Researcher: What surface does this antibody Fv cover?

Modeller: It covers a patch of strands and loops, with aromatic and aliphatic side chains among polar ones, on the bulb-type lectin domain of the Arabidopsis thaliana G-type lectin S-receptor-like serine/threonine-protein kinase At1g11300. The structures and binding effects are all predictions, and experiments might disagree.

Researcher: The target sequence is: QERAFFSGKLNDSETIVSSFRTFRFGFFSPVNSTSRYAGIWYNSVSVQTVIWVANKDKPINDSSGVISVSQDGNLVVTDGQRRVLWSTNVSTQASANSTVAELLDSGNLVLKEASSDAYLWESF

The starting Fv, numbered sequentially along each chain, is: VH: QVQLQESGPGLVKPSQTLSLTCSFSGFSLSTSVMGVGWIRQPSGKGLEWLAHIFYKDEKQYNPSLKSRLTISKDTSKNQVSLKITSVTAADTAVYFCARRNLAGPGLDSWGQGTLVTVSS VL: DIQMTQSTSSLSASVGDRVTITCRASQSMGHSLNWYQQKPGKAVKLLIYVASQLQSGVPSRFSGSGSGTDYTLTISSLQQEDFATYFCQQEMSGRMTFGQGTKLEIK

Predicted structure:
């Protein structure tokens, strides 16, 4: 089942897709590379067209990576050793139970409390 | 088929608010993954992206100018407006609006531009 | 932010010439680059998207290539209507950034 949001985790094989299927978020490898990055790309363009990368300086070299909402309500990318390679790093009163990551049709990834329209963080 | 046309005041005094309107046809912001953006070009210089607005009223602004920019739409009139507050001579430019089709990359249709001069 | 550099601000060429315009990104962008053509008093045209794909209605004498940090726009046999300014533009972030442009002139 394809969905535009999540509140738990995405493993290396899982993605979310915006409501009109314009963009996809998850792990990818650049052409001719085995390195894994969490990022956003155009869903229907046959040439890989990435518009945002989370862990651009710290690739994961296997399929162990996880994207998750941590206990403090931040979106994080971790490797198989649970090292945090990237984080939204927002100071918030929100917790993992109340925080959702959503991919908008513009390609903007937003972090928000489930009961709120206000963004805690956005990728743009 | 797709057409966009900019309109603006031509001349604006420093410290005032510049208001621009993009009128378009051949697509709608009410029922599709479309957006309209604003780009400007000072004389003899390159292109600078200012803002986009999309069909669900999502707005994106150039961070270096965000505090001075307001983008809005009137979907029933097929119009998008941009306001730039507290203008200076640095805001003198040709202003373009352009369509953003979110199914693919790029600004795939542009207006012909309108010159705005900020002059005391 | 990703800076886009077009190292040549102006090129002179004759009708029939093969012309290459270059664009360099400050960091790797894969295929996330577009090319535009601008003529005075005219609407800007999208020519090439995703580094190499021709926009509908663009003549086949235009081609794009490159990935990573180095990109080229090539006009295989220059026509009178191709004298214009050409801009590259990055797709890698939500913030659009253009090169400063390369003006292609007669002679």
């Amino acid at each position: 089942q394809e969905r535009a949001f999540f509140s738990g985790k995405l493993n290396d094989s899982e993605t979310i897709v915006s409501s009109f299927r314009t963009f996809r978020f998850g792990f990818f490898s650049p052409v001719n590379s085995t390195s894994r990055y969490a990022g956003i790309w155009y869903n229907s363009v046959s040439v890989q067209t990435v518009i945002w990368v989370a862990n651009k300086d710290k690739p994961i070299n296997d399929s162990s990576g996880v994207i998750s909402v941590s206990q403090d309500g931040n979106l994080v990318v971790t490797d198989g050793q649970r090292r945090v390679l990237w984080s939204t790093n927002v100071s918030t009163q929100a917790s993992a139970n109340s925080t959702v990551a959503e991919l908008l049709d513009s390609g903007n990834l937003v972090l928000k409390e489930a009961s709120s329209d206000a963004y805690l963080w956005e990728s743009f | 088929q797709v057409q966009l046309q900019e309109s603006g005041p031509g001349l604006v005094k420093p410290s005032q608010t510049l208001s621009l309107t993009c009128s378009f046809s051949g697509f709608s912001l009410s029922t599709s993954v479309m957006g309209v953006g604003w780009i400007r070009q000072p004389s003899g210089k390159g292109l600078e992206w200012l803002a986009h607005i999309f069909y669900k009223d999502e707005k994106q602004y150039n961070p270096s100018l965000k505090s001075r920019l307001t983008i809005s739409k009137d979907t029933s009139k097929n119009q998008v407006s941009l306001k730039i507050t507290s203008v200076t001579a640095a805001d003198t430019a040709v202003y373009f609006c352009a369509r953003r089709n979110l199914a693919g990359p790029g600004l795939d249709s542009w207006g012909q531009g309108t010159l705005v001069t900020v002059s005391s | 932010d990703i800076q886009m550099t077009q190292s040549t601000s102006s090129l002179s060429a004759s009708v029939g010439d093969r012309v290459t315009i270059t664009c360099r990104a400050s960091q790797s962008m894969g295929h996330s680059l577009n090319w535009y053509q601008q003529k005075p008093g005219k609407a800007v045209k999208l020519l090439i998207y995703v580094a190499s794909q021709l926009q509908s209605g663009v003549p086949s004498r235009f081609s794009g290539s490159g990935s990573g940090t180095d990109y080229t726009l090539t006009i295989s046999s220059l026509q009178q209507e191709d004298f214009a300014t050409y801009f590259c533009q990055q797709e890698m972030s939500g913030r659009m950034t253009f090169g400063q442009g390369t003006k292609l002139e007669i002679k």

What happens with light-chain glutamate 91 to proline?

Modeller: This CDR-L3 glutamate hydrogen-bonds to target Tyr42. The mutant ranks far worse than the start, which remains the baseline. No reliable pose emerges; proline probably both removes the bond and distorts the loop.

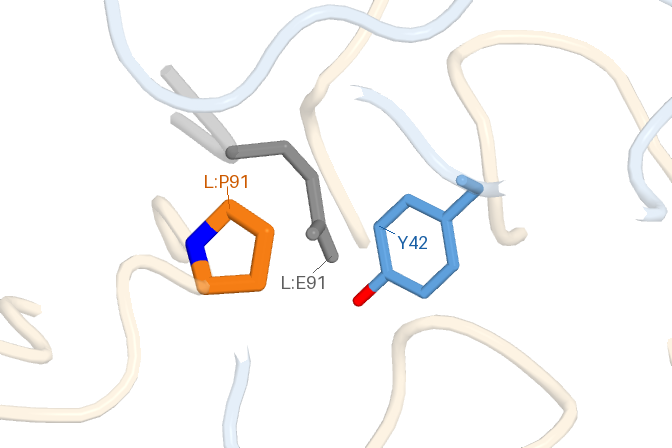
Light-chain glutamate 91 to proline beside target Tyr42, with the old side chain gray, the new one orange and the target blue. These views use one predicted model apiece and draw its polar contacts as dashes; the text follows the consensus of the predictions, so the two can differ.

Researcher: And heavy-chain proline 105 to leucine?

Modeller: The proline, in CDR-H3, rests against target Tyr42. Leucine is expected to reduce affinity sharply and is dropped. The binder's placement becomes uncertain, perhaps because the loop needs proline's rigidity.

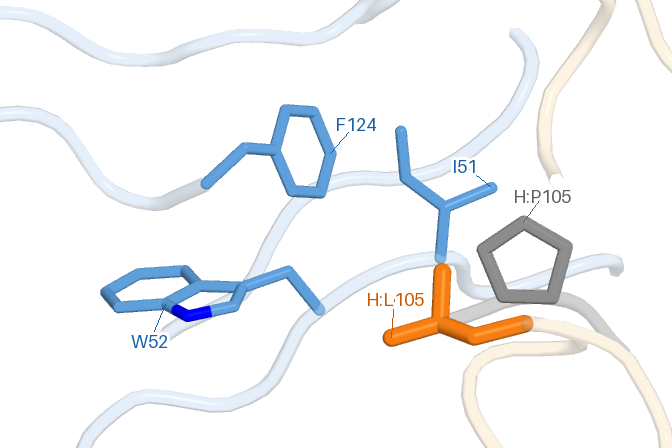
Heavy-chain proline 105 to leucine, with the old binder overlaid on the new pose, near target Ile51, Trp52 and Phe124.

Researcher: What about heavy-chain glutamine 60 to isoleucine?

Modeller: This CDR-H2 glutamine lies against target Phe124. The ranking hardly moves, so the baseline stays. Isoleucine keeps that contact, suggesting either side chain can supply the packing, and new contacts by its neighbours bring no clear benefit.

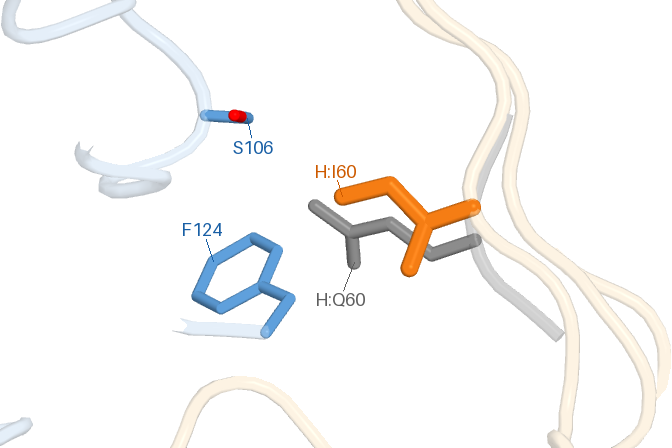
Heavy-chain glutamine 60 to isoleucine, with target Ser106 and Phe124.

Researcher: How does heavy-chain proline 105 to phenylalanine fare?

Modeller: This again replaces the ring resting on target Tyr42. It ranks far worse, and proline stays. As with leucine, the pose is unreliable, so a larger hydrophobic group apparently cannot replace a compact, constrained one.

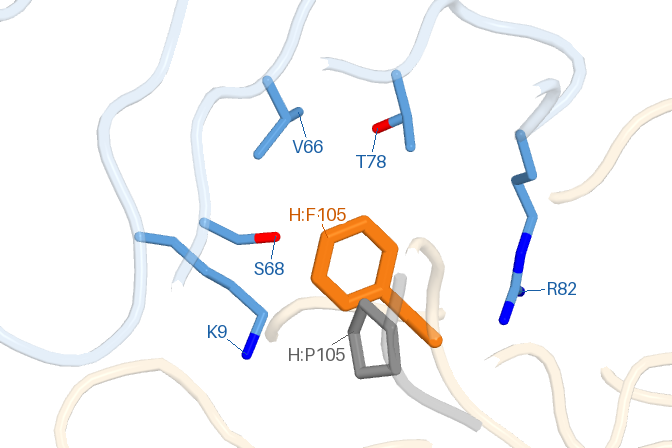
Heavy-chain proline 105 to phenylalanine, with the old binder overlaid on the new pose, near target Lys9, Val66, Ser68, Thr78 and Arg82.

Researcher: And heavy-chain tyrosine 55 to arginine?

Modeller: The CDR-H2 tyrosine contacts target Phe20 and Asp105, hydrogen-bonding to the latter. Arginine is expected to reduce affinity and is not kept. It still meets target Phe20 but loses Asp105 despite their opposite charges, and heavy-chain Arg100 loses its hydrogen bond to target Tyr42. A flat ring probably fits here better than a flexible chain.

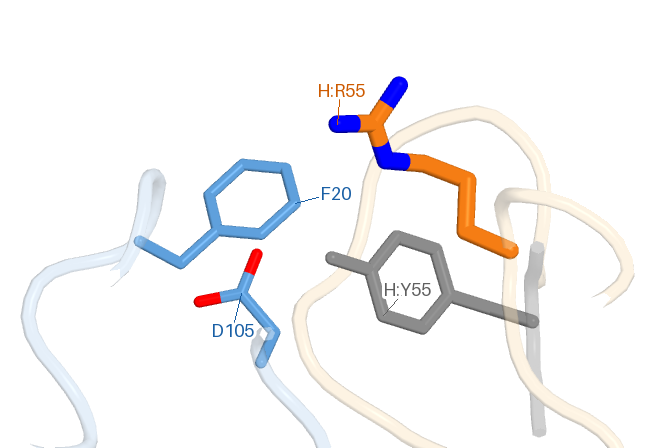
Heavy-chain tyrosine 55 to arginine, with target Phe20 and Asp105.

Researcher: What does light-chain serine 93 to asparagine do?

Modeller: This CDR-L3 serine forms a backbone-to-backbone hydrogen bond with target Ile51. The mutant ranks far better and becomes the baseline. Asparagine makes the same bond, so the contacts leave the gain unexplained.

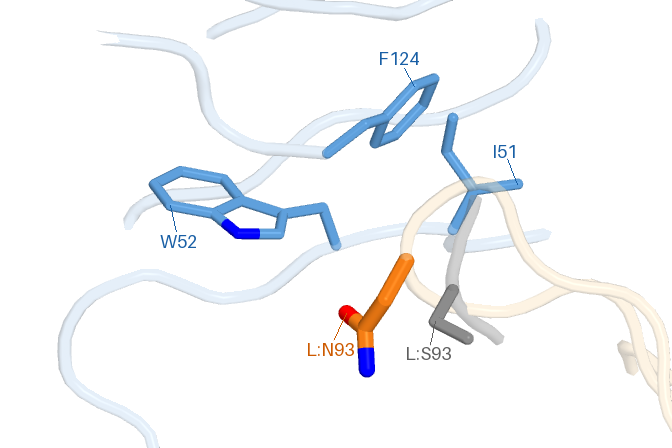
Light-chain serine 93 to asparagine, with target Ile51, Trp52 and Phe124.

Researcher: What about heavy-chain leucine 102 to glutamine?

Modeller: From CDR-H3, leucine nestles against target Thr22 and Ser106. Glutamine ranks worse, so leucine stays. The new side chain finds no lasting partner, and surrounding contacts rearrange. Leucine's branched, nonpolar shape seems useful even against polar residues.

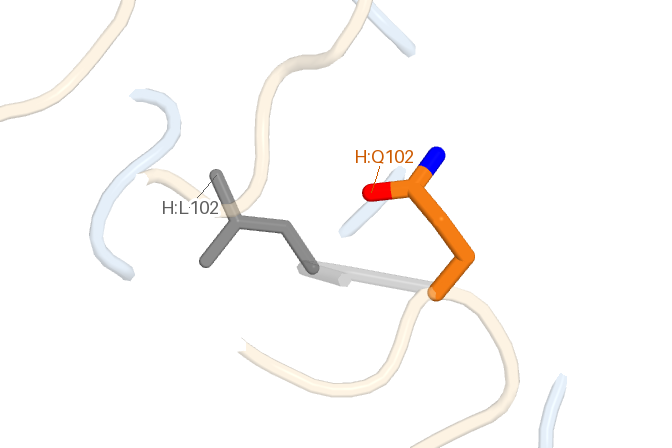
Heavy-chain leucine 102 to glutamine, with the old binder overlaid on the new pose.

Researcher: And heavy-chain lysine 56 to arginine?

Modeller: This CDR-H2 lysine only grazes target Phe20 and Asp105. The edit is expected to enhance affinity slightly and joins the baseline. Arginine keeps the charge and merely brushes target Phe20, which offers no clear explanation.

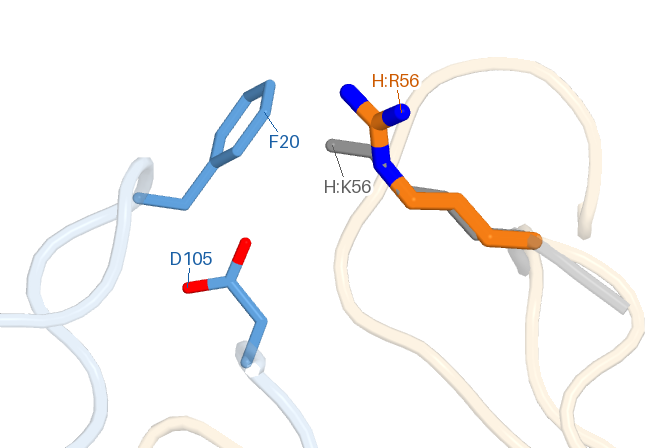
Heavy-chain lysine 56 to arginine, with target Phe20 and Asp105.

Researcher: How does light-chain glycine 94 to lysine fare?

Modeller: The CDR-L3 glycine makes glancing contact with target Phe124. Lysine ranks far worse and is discarded. Yet it reaches target Phe23, Ile51 and Phe124 and hydrogen-bonds to the backbone of target Ser106. Crowding a charge among hydrophobic groups may cost more than those contacts return. Heavy-chain Glu58 also ends up near target Glu122, a possible repulsion.

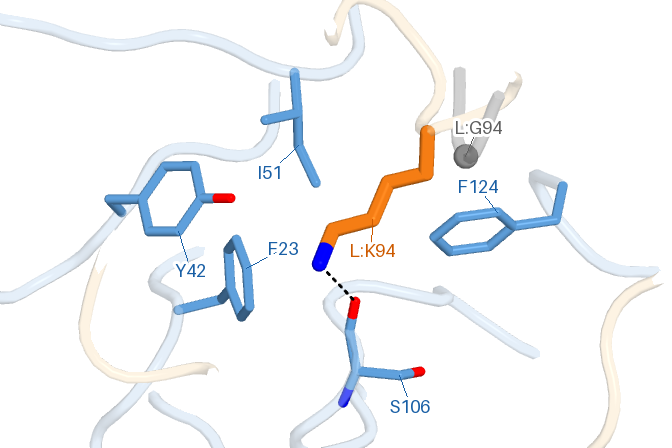
Light-chain glycine 94 to lysine, with target Phe23, Tyr42, Ile51, Ser106 and Phe124.

Researcher: What about light-chain histidine 31 to leucine?

Modeller: This CDR-L1 histidine leans on target Val47. Predicted affinity is essentially unchanged, and histidine stays. Leucine covers the same valine, so despite some shifts elsewhere, either residue appears adequate.

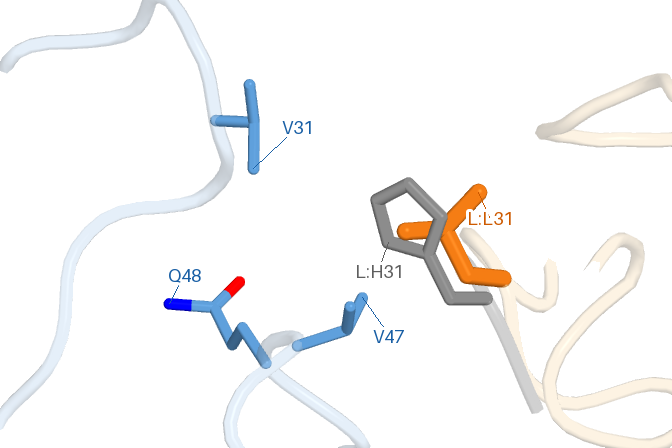
Light-chain histidine 31 to leucine, with target Val31, Val47 and Gln48.

Researcher: And light-chain glutamate 91 to glutamine?

Modeller: That turns the carboxylate bonded to target Tyr42 into a neutral amide. The mutant ranks worse and is set aside. The hydrogen bond survives, but a charged acceptor probably suits the tyrosine hydroxyl better. Other shifts cloud that reading: heavy-chain Arg56 forms a salt bridge with target Asp105, while heavy-chain Glu58 approaches target Glu122.

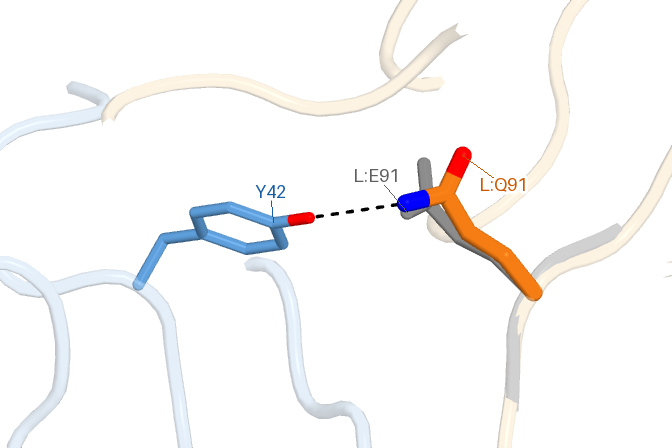
Light-chain glutamate 91 to glutamine, with target Tyr42.

Researcher: What does light-chain glutamate 91 to leucine do?

Modeller: Here the same partner of target Tyr42 becomes nonpolar. This is expected to reduce affinity greatly, so glutamate remains. Leucine scarcely reaches target Tyr42 and Ile51, and heavy-chain Arg100 also loses its bond to that tyrosine. Alongside proline and glutamine, this suggests that both hydrogen bonding and charge matter.

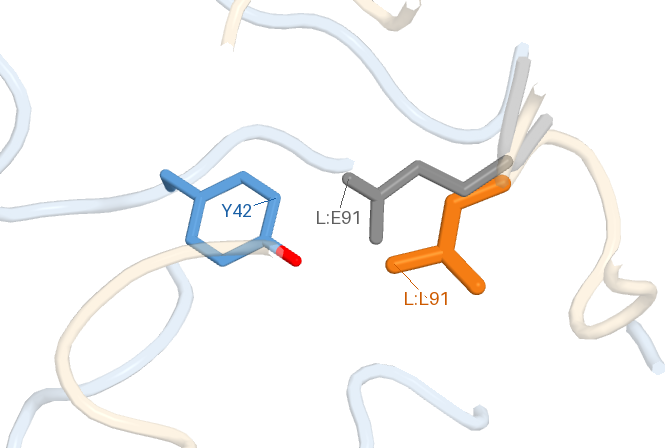
Light-chain glutamate 91 to leucine, with target Tyr42.

Researcher: What about light-chain glycine 30 to phenylalanine?

Modeller: This CDR-L1 glycine has no persistent contact with the target. The mutant ranks better and becomes the baseline. Phenylalanine settles against target Phe28, Pro30, Val50 and Val53, and its backbone hydrogen-bonds to that of target Val50. Covering this hydrophobic patch probably drives the gain, perhaps helped by new packing of heavy-chain Pro105 against target Val45 and light-chain Glu91 against target Tyr42.

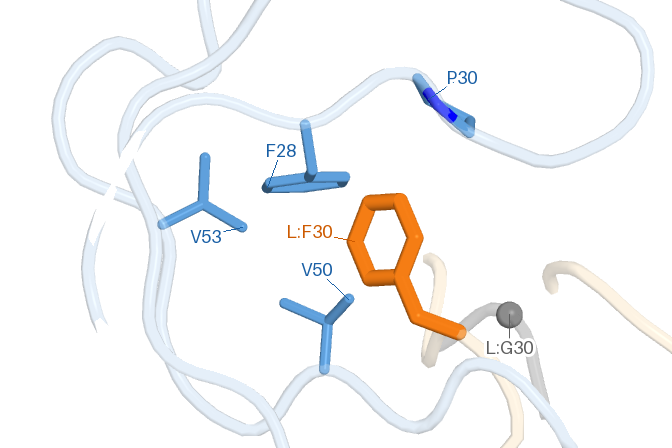
Light-chain glycine 30 to phenylalanine, with target Phe28, Pro30, Val50 and Val53.

Researcher: And heavy-chain tyrosine 55 to phenylalanine?

Modeller: The tyrosine lies against target Phe20 and Asp105 and hydrogen-bonds to the aspartate. Without its hydroxyl the design ranks about level, so tyrosine stays. Phenylalanine touches both residues but lacks the bond. Given the arginine result, the ring seems more important than the hydroxyl.

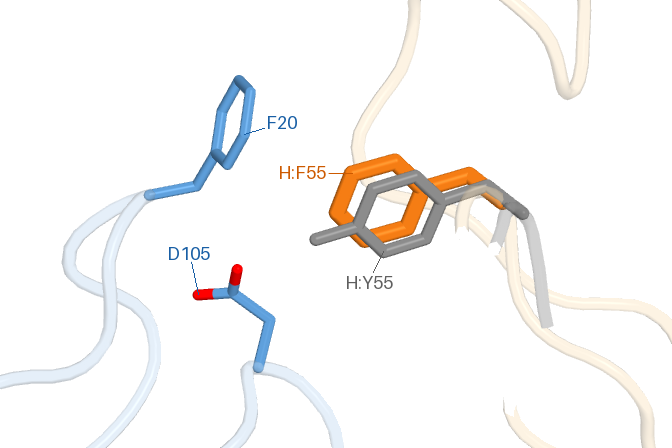
Heavy-chain tyrosine 55 to phenylalanine, with target Phe20 and Asp105.

Researcher: How does heavy-chain glycine 35 to valine fare?

Modeller: This CDR-H1 glycine has no regular partner on the target. Expected affinity is about the same, and the baseline holds. Valine finds no partner either, and nearby gains and losses of contact may cancel.

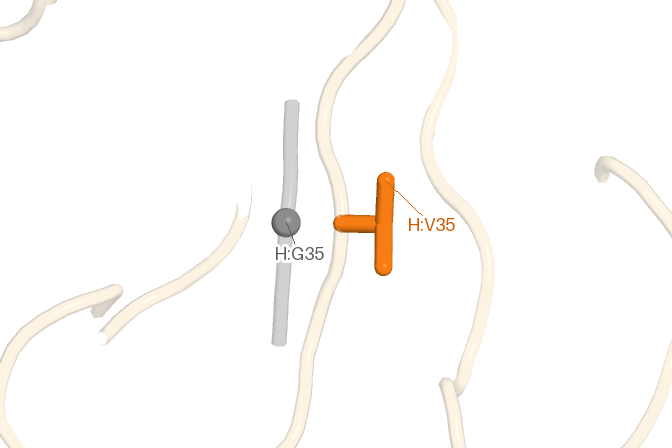
Heavy-chain glycine 35 to valine, with no target residue near enough to draw.

Researcher: Which design ranks best overall?

Modeller: The one combining light-chain serine 93 to asparagine, heavy-chain lysine 56 to arginine and light-chain glycine 30 to phenylalanine. It ranks far better than the start, with a confidently predicted interface.

Its sequence is: VH: QVQLQESGPGLVKPSQTLSLTCSFSGFSLSTSVMGVGWIRQPSGKGLEWLAHIFYRDEKQYNPSLKSRLTISKDTSKNQVSLKITSVTAADTAVYFCARRNLAGPGLDSWGQGTLVTVSS VL: DIQMTQSTSSLSASVGDRVTITCRASQSMFHSLNWYQQKPGKAVKLLIYVASQLQSGVPSRFSGSGSGTDYTLTISSLQQEDFATYFCQQEMNGRMTFGQGTKLEIK

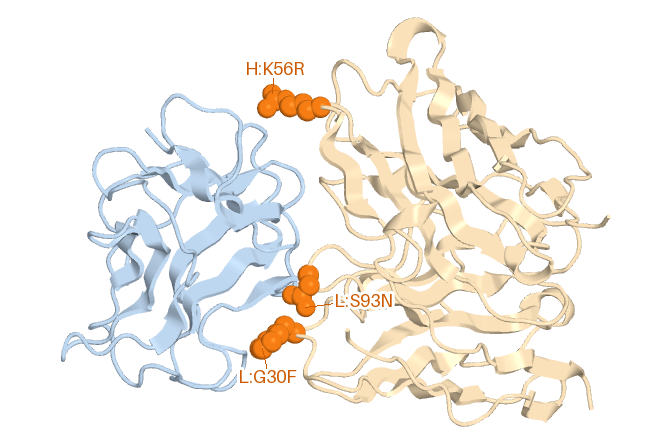
The final complex, with the target pale blue, the binder pale orange and side chains that differ from the start as orange spheres.

Researcher: So what does this target want from a binder?

Modeller: Around target Tyr42, the predictions favor a charged hydrogen-bond acceptor at light-chain 91 and a compact proline at heavy-chain 105, with heavy-chain Arg100 also bonding to the tyrosine. They favor an aromatic ring at heavy-chain 55 against target Phe20 and Asp105, leucine at heavy-chain 102 against target Thr22 and Ser106, and phenylalanine at light-chain 30 over the hydrophobic patch around target Phe28. Asparagine is strongly preferred to serine at light-chain 93, whose backbone pairs with target Ile51, and arginine slightly to lysine at heavy-chain 56, both for unclear reasons.

Heavy-chain 35 and 60 and light-chain 31 tolerate the hydrophobic replacements tried, without benefit. The predictions argue against bulky residues at heavy-chain 105, arginine at heavy-chain 55, glutamine at heavy-chain 102, loss of the carboxylate at light-chain 91, and lysine in place of light-chain Gly94, even though it touches more of the target.